Mutating a minibinder against a Comamonas DNA-binding protein

Target, a DNA-binding protein from Comamonas (possibly a single domain of it): MIEEKVEVKISKQDYESFMKSWLTVYQLSQKFPAFSENSIRALIYASKPRLRAKSKNGEEYVPGNGLAHAIRKVGRRVLIDECAFAEWINSQSAS

Starting minibinder: PSPKEREELIEKIIDRIDEVFDKSDKGEIEKKDLYEIIRLLRELAKDSNFYQQVLDYIEQKLKGAESKDEMLDVLVALARVIWYIANQ

Modelled complex:
């Protein structure tokens, strides 16, 4: 069975990544004070495409905001990849 | 463990993590809660040297943790471990 990354040594950077990469909504709001918890929840909601309108010409969708890849659900808790969130912020500033 | 036993253990760990997140929201998180999750994860990943090494590191951080904020960091790291195991 191929649980065998048995020969792979885990670097100190890999370990630190496990400890620092994901944050709760609360923790994210603490590290990025410009974003309240409610703002972050709204960004999470907007991360998936949503139906904007139905018309005679078909359905119109609002595209996701690009944050979906940073979002992880564990049980009832939503966690956010900090690095992906920071990159997302930079992309929004440039656009 | 068998596929069924593995799935049941995964569900148990996720449920325990949810409970500890609830405790953390109330400021009631304790090291014993986190050591229990580590123990369950070691059982789940007993055949994976990779995850045992990750858990060794997390346990070392837990040993040195002095605040509830640091314990929350550990809890999130453990949630990440179960996420990878359950989705890979």
């Amino acid at each position: 069975m191929i649980e065998e990354k048995v020969e792979v040594k885990i670097s100190k950077q890999d370990y630190e990544s496990f400890m620092k990469s994901w944050l709760t909504v609360y923790q994210l709001s603490q590290k990025f004070p410009a974003f309240s918890e409610n703002s972050i929840r709204a960004l999470i909601y907007a991360s998936k495409p949503r139906l904007r309108a139905k018309s005679k010409n078909g359905e119109e969708y609002v595209p996701g905001n690009g944050l979906a890849h940073a979002i992880r659900k564990v049980g009832r808790r939503v966690l956010i990849d900090e690095c992906a969130f920071a990159e997302w912020i930079n992309s929004q500033s440039a656009s | 463990p068998s596929p069924k036993e593995r799935e049941e253990l995964i569900e148990k760990i996720i449920d325990r993590i949810d409970e500890v997140f609830d405790k953390s929201d109330k400021g009631e998180i304790e090291k014993k809660d986190l050591y229990e999750i580590i123990r369950l994860l070691r059982e789940l990943a007993k055949d994976s040297n990779f995850y045992q090494q990750v858990l060794d590191y997390i346990e070392q951080k837990l040993k040195g943790a002095e605040s509830k904020d640091e314990m929350l960091d550990v809890l999130v790291a453990l949630a990440r471990v179960i996420w990878y195991i359950a989705n890979q």

All structures and binding effects described here were computed, and none has been checked by experiment.

Round 1. The starting design, serving as the baseline, received V74F/Y84M in helix 4. The binder's V74 had only grazed target M19, while its Y84 lay against target F18. Predicted binding was essentially unchanged, so the baseline stayed. F74 found no lasting partner, and M84 kept the contact with F18, suggesting that a flexible nonpolar chain could also cover that ring.

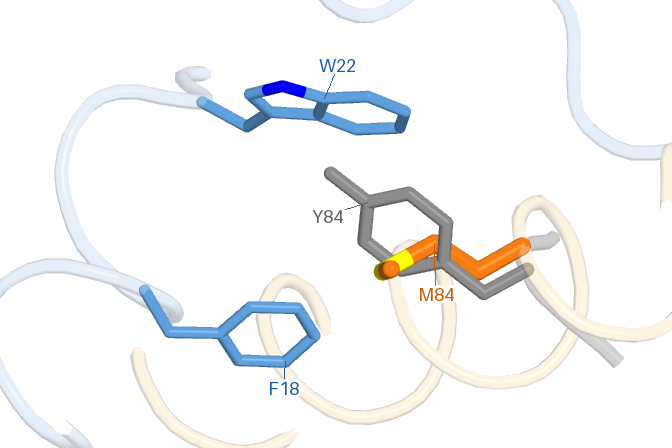
Y84M beside target F18 and W22, with the old side chain in gray, the new one in orange and target residues in blue. Each close-up shows one of several predicted models, with close polar atoms joined by dashes; only those that persist from model to model count as bonds in the text.

Round 2. V54M/V76H replaced two binder valines: V54 in helix 3, which touched target F18, and V76 in helix 4, which touched target W22 and L79. The pair was far inferior by the score and was discarded. The complex could not be modeled reliably, leaving no new contacts to interpret. A longer chain or a polar ring may have fitted these hydrophobic sites poorly, but either mutation could have been responsible.

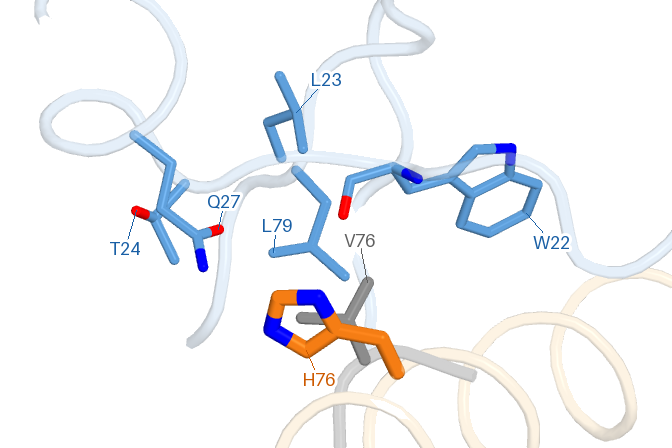
V76H with target W22, T24, Q27 and L79.

Round 3. A77Y put a large aromatic residue in helix 4, where the binder's alanine had met target M19. It was predicted to be harmless, but offered no gain and was not kept. The tyrosine still touched M19, so there seemed to be room here, although the extra bulk reached no new partner.

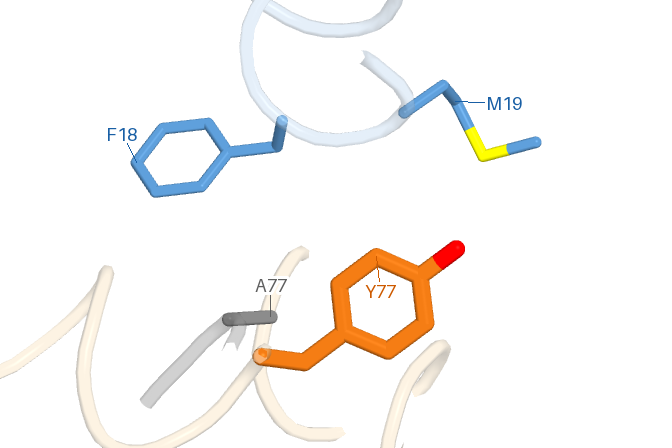
A77Y near target F18 and M19.

Round 4. The binder's Y57, resting against target Y15 and M19 from helix 3, was mutated in Y57I. Predicted binding stayed about level, and the baseline stood. Isoleucine held on to Y15 and gave up M19. In this design, a smaller hydrophobic side chain was apparently sufficient.

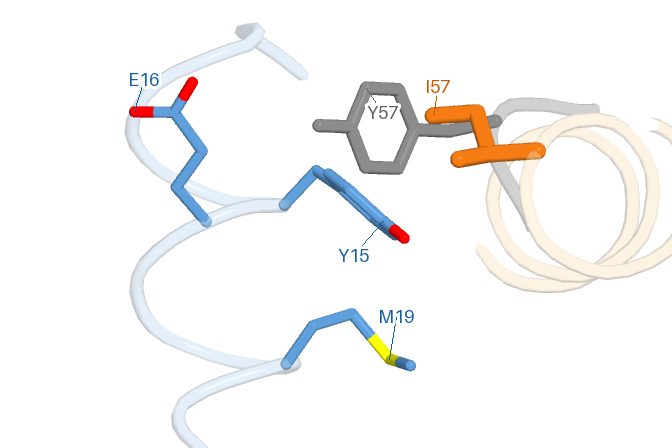
Y57I alongside target Y15, E16 and M19.

Round 5. A79I enlarged a helix 4 alanine that sat against V74 on a target strand. Predicted binding was sharply reduced, and the mutation was rejected. Isoleucine touched both target V74 and L79, but the binder's V76 lost L79 and its K61 lost target M19. The branched side chain probably crowded a close fit and displaced its neighbors, so reaching another target residue was no advantage.

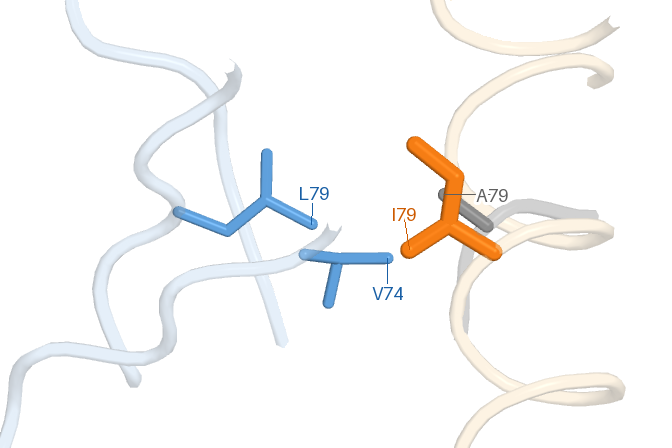
A79I facing target V74 and L79.

Round 6. D25F removed a helix 1 aspartate that formed a salt bridge with target R77. The mutant was inferior by the score and was set aside. Phenylalanine made no persistent contact with the target, while the binder's D18 picked up a salt bridge and a backbone hydrogen bond to R77. Since the arginine still had an acidic partner, the cost may have come from leaving a greasy ring unpaired at a polar site.

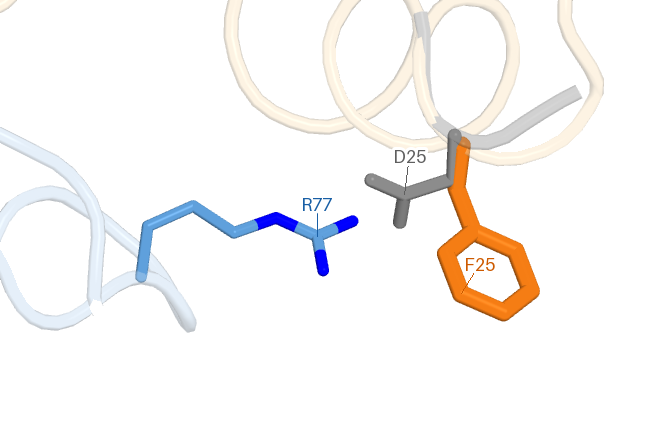
D25F and target R77.

Round 7. D18W/D47N changed two more aspartates. In helix 1, the binder's D18 had touched target G75 and R76, forming a salt bridge with the arginine and a hydrogen bond to its backbone; D47, in a binder loop, had no regular target partner. The combination was predicted to be very harmful and was dropped. No trustworthy binding arrangement emerged. Losing the polar contacts of D18 was a plausible cause, though an effect of D47N could not be excluded.

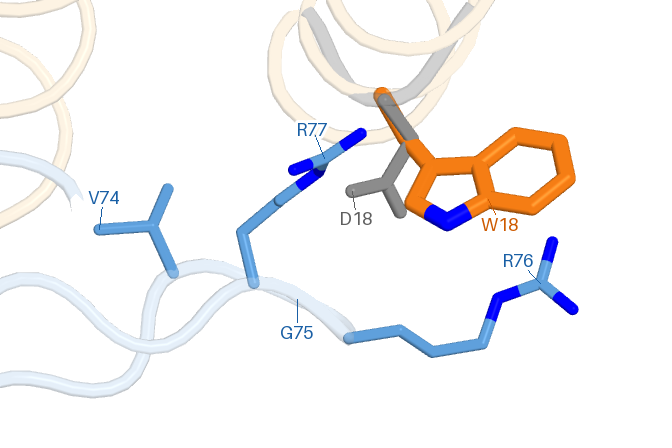
D18W by target V74, G75, R76 and R77.

Round 8. F21E/V76Y altered the binder's F21, which leaned on target R77 from helix 1, and V76, the neighbor of target W22 and L79. Predicted binding was greatly reduced, and neither mutation was kept. E21 did form a salt bridge with R77. Y76, however, touched target T24 and L79 and no longer W22, and the binder's L72 lost target Q27. Tyrosine may have been too large for the valine's site, although the two mutations were not tested separately.

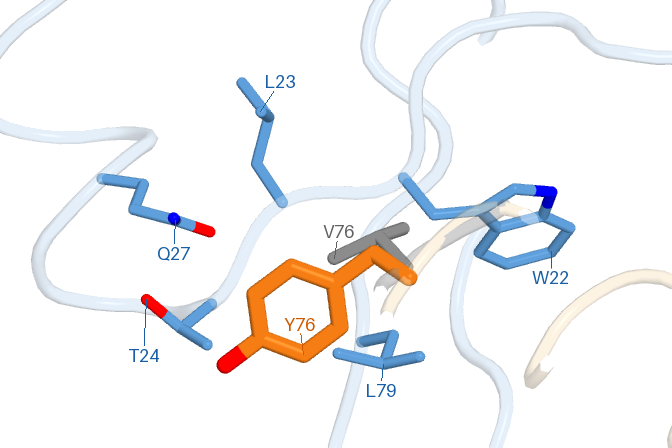
V76Y among target W22, T24, Q27 and L79.

Round 9. D18W/V54I again replaced the binder aspartate paired with target R76, this time along with the valine touching target F18. The result was much inferior by the score, leaving the baseline in place. I54 reached target I10 and Y15 as well as F18. W18 lay against target R76 and R77 without the aspartate's polar bonds, and the binder's D22 lost its salt bridges to both arginines. Two large losses with D18W pointed toward a need for that acid, though neither round isolated it.

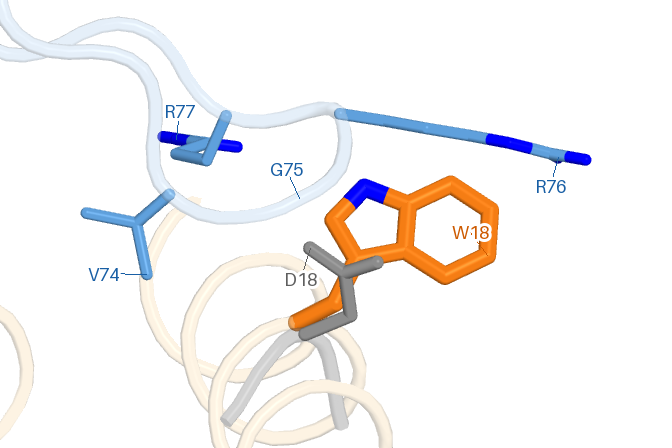
D18W next to the target stretch from V74 to R77.

Round 10. Q53Y replaced a helix 3 glutamine that touched and hydrogen-bonded to target Y15. The mutation was predicted to be harmless and was not adopted. Tyrosine lost the hydrogen bond but contacted both Y15 and target V8, perhaps trading a polar interaction for a comparable amount of nonpolar contact.

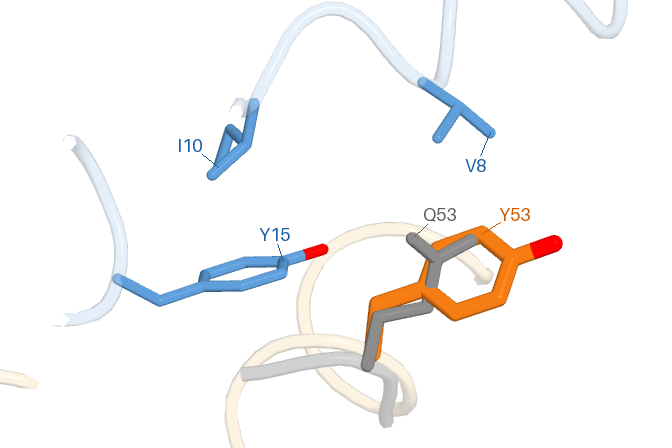
Q53Y with target V8, I10 and Y15.

Round 11. D25H returned to the binder aspartate that paired with target R77. Predicted binding was about the same, so the baseline remained. Like phenylalanine in round 6, histidine did not stay in touch with the target, and the binder's D18 took up R77. The D25 salt bridge therefore looked dispensable, with the more polar histidine possibly easier to leave exposed than phenylalanine.

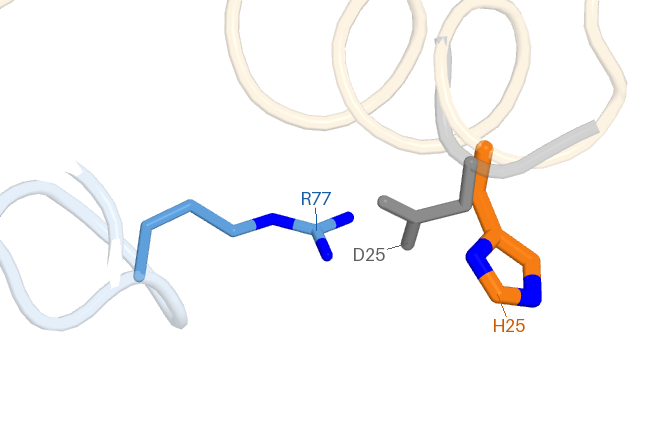
D25H and target R77.

Round 12. D73A trimmed a helix 4 aspartate that hydrogen-bonded to target Q27. Predicted binding was reduced, and the aspartate was retained. Alanine made no lasting target contact. Its methyl group cannot accept a hydrogen bond from the glutamine's amide, which likely explained the loss.

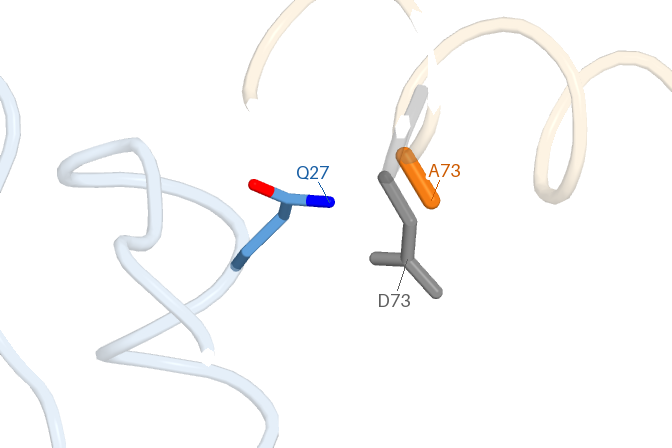
D73A opposite target Q27.

Round 13. L72R mutated the adjacent binder leucine, which also rested against target Q27. This was predicted to be harmful and was not carried forward. Arginine only brushed Q27, suggesting that a long, charged chain could not reproduce the leucine's compact nonpolar contact.

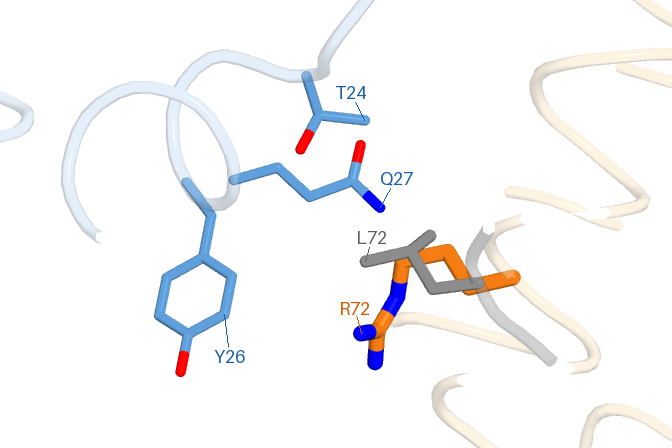
L72R near target T24, Y26 and Q27.

Round 14. Y57V put a still smaller residue in place of the binder tyrosine that spanned target Y15 and M19. By the score it was neither superior nor inferior, and the baseline held. Valine kept only Y15, as isoleucine had, reinforcing the idea that the starting design did not depend on this ring.

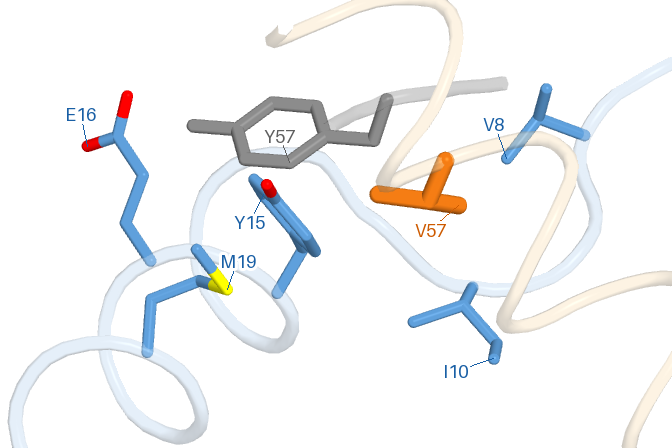
Y57V with target V8, I10, Y15 and M19.

Round 15. D22W replaced the helix 1 aspartate that formed salt bridges with target R76 and R77. Predicted binding was practically unchanged, and the mutation was left behind. Tryptophan made only glancing contact with R77. The binder's D18 and D25 still paired with the arginines, which may have made D22 redundant.

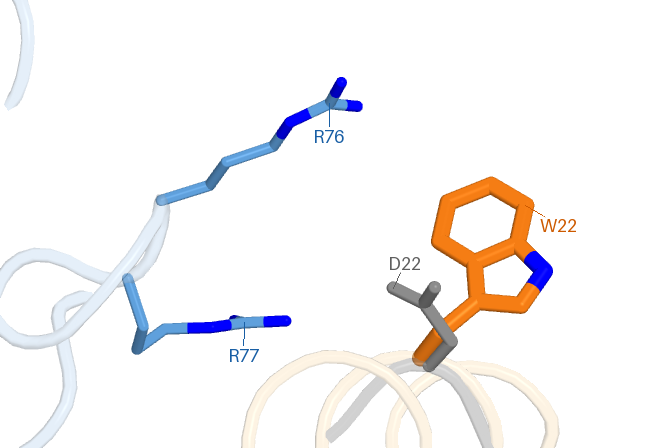
D22W beside target R76 and R77.

Round 16. F21L/R80G changed the binder's F21, next to target R77, and R80 in helix 4. That arginine had touched target F18 and W22 and hydrogen-bonded to S21 and the backbone of S17. Together the mutations were predicted to be harmless, and the baseline was kept. Leucine preserved the R77 contact, whereas glycine merely skimmed target M19. New helix 3 contacts with target V8, K9 and F18 may have offset the missing arginine.

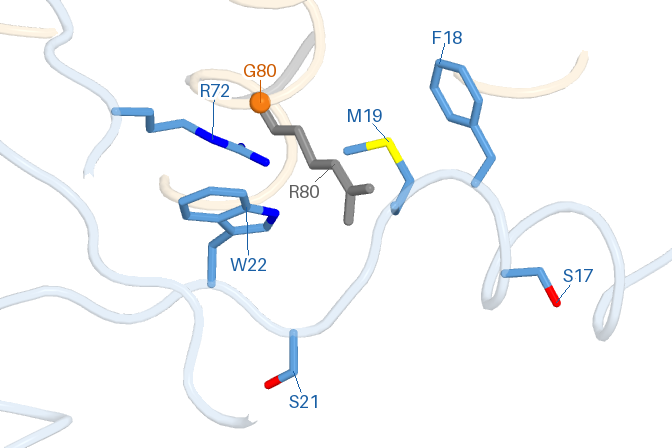
R80G with target S17, F18, M19, S21 and W22.

Round 17. F21I, on its own, replaced the binder ring lying against target R77. It proved inferior by the score and was rejected. Isoleucine still touched R77, but the binder's D25 lost its salt bridge, and D18 shifted toward R77, giving up target G75 and the backbone of R76. Branching close to the backbone may have disturbed this polar network in a way that leucine, tolerated alongside R80G, did not.

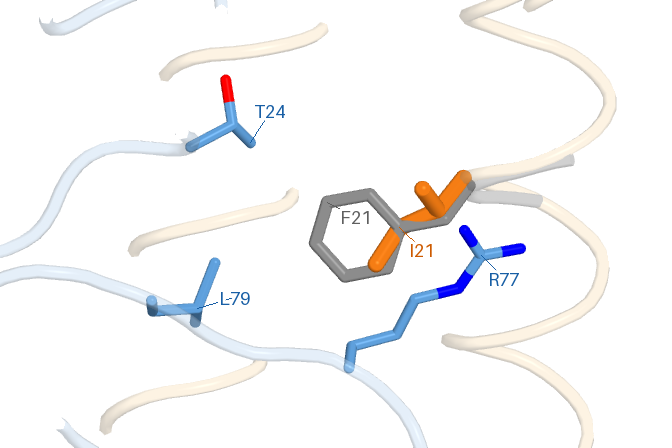
F21I near target T24, R77 and L79.

Round 18. A77Q/N87Q changed two helix 4 residues: A77, which touched target M19, and N87, which had no regular target contact. Predicted binding was improved, and this design became the baseline. Q77 kept M19 and added a hydrogen bond to target Y15, while Q87 remained unengaged. The binder's Q53 also gained target K9 and a hydrogen bond to the backbone of I10, and its Y51 reached target F18. The bond to Y15, which tyrosine had not made in round 3, was a plausible contributor, but neither mutation was tested alone.

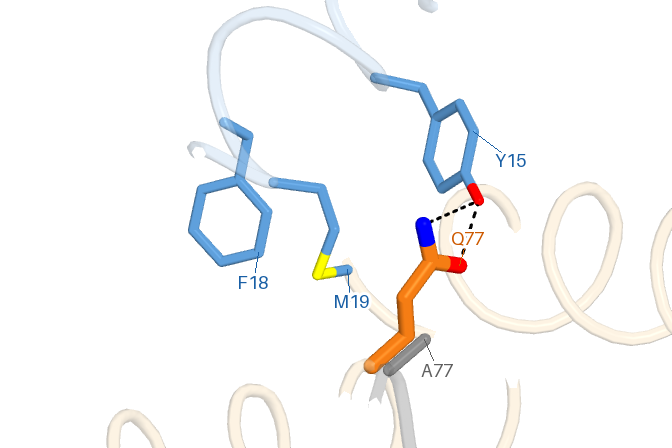
A77Q with target Y15, F18 and M19.

Round 19. On the A77Q/N87Q baseline, Y84F removed the hydroxyl from the binder tyrosine that lay against target F18. The mutant was superior by the score and was kept. Phenylalanine touched both F18 and target W22, although the binder's Y51 lost F18. A wholly nonpolar ring probably settled between the two aromatics more easily than tyrosine, and methionine in round 1 had not reached W22.

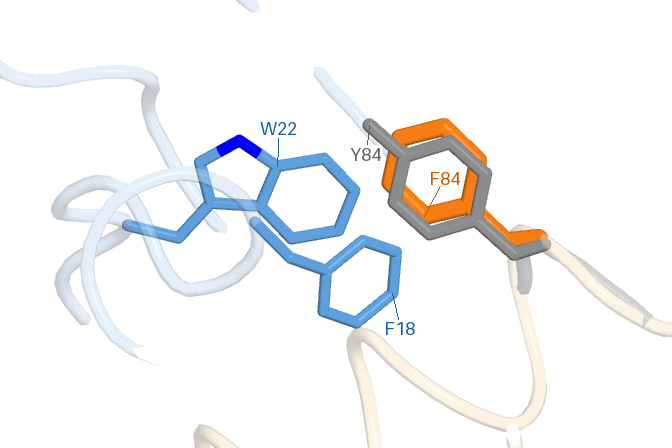
Y84F against target F18 and W22.

The best design overall carried A77Q/Y84F/N87Q and was far superior to the start by the score, with a confidently predicted interface: PSPKEREELIEKIIDRIDEVFDKSDKGEIEKKDLYEIIRLLRELAKDSNFYQQVLDYIEQKLKGAESKDEMLDVLVQLARVIWFIAQQ

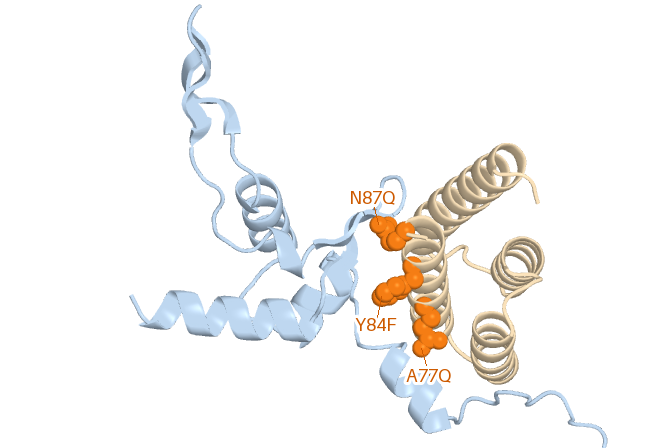
The final complex, with the target in pale blue, the binder in pale orange and the side chains that differ from the start as orange spheres.

For this target, the predictions favored nonpolar cover over its F18 and W22, with polar partners around that patch. On binder helix 4, this meant phenylalanine at 84 and glutamine at 77, where it could bond to target Y15, although the glutamine was only tested together with N87Q. They also favored keeping the binder's L72 and D73 against target Q27, a small residue at 79 and probably valine at 76. W83, never mutated, touched target W22, R72 and V74.

On helix 1, the models favored retaining D18 for target R76 and F21 for target R77, while D22 and D25 could each be replaced by at least one residue without a predicted cost. Helix 3 lay along target V8 to M19, with V54 against Y15 and F18. Its positions 53 and 57 tolerated changes in the starting design, but Q53 and Y57 both hydrogen-bonded to the target's backbone in the final model, so that freedom may not carry over.

The predictions argued against isoleucine at binder positions 79 and 21, phenylalanine at 25, arginine at 72 and alanine at 73. On the weaker evidence of double mutants, they also argued against tryptophan at 18 and rings at 76.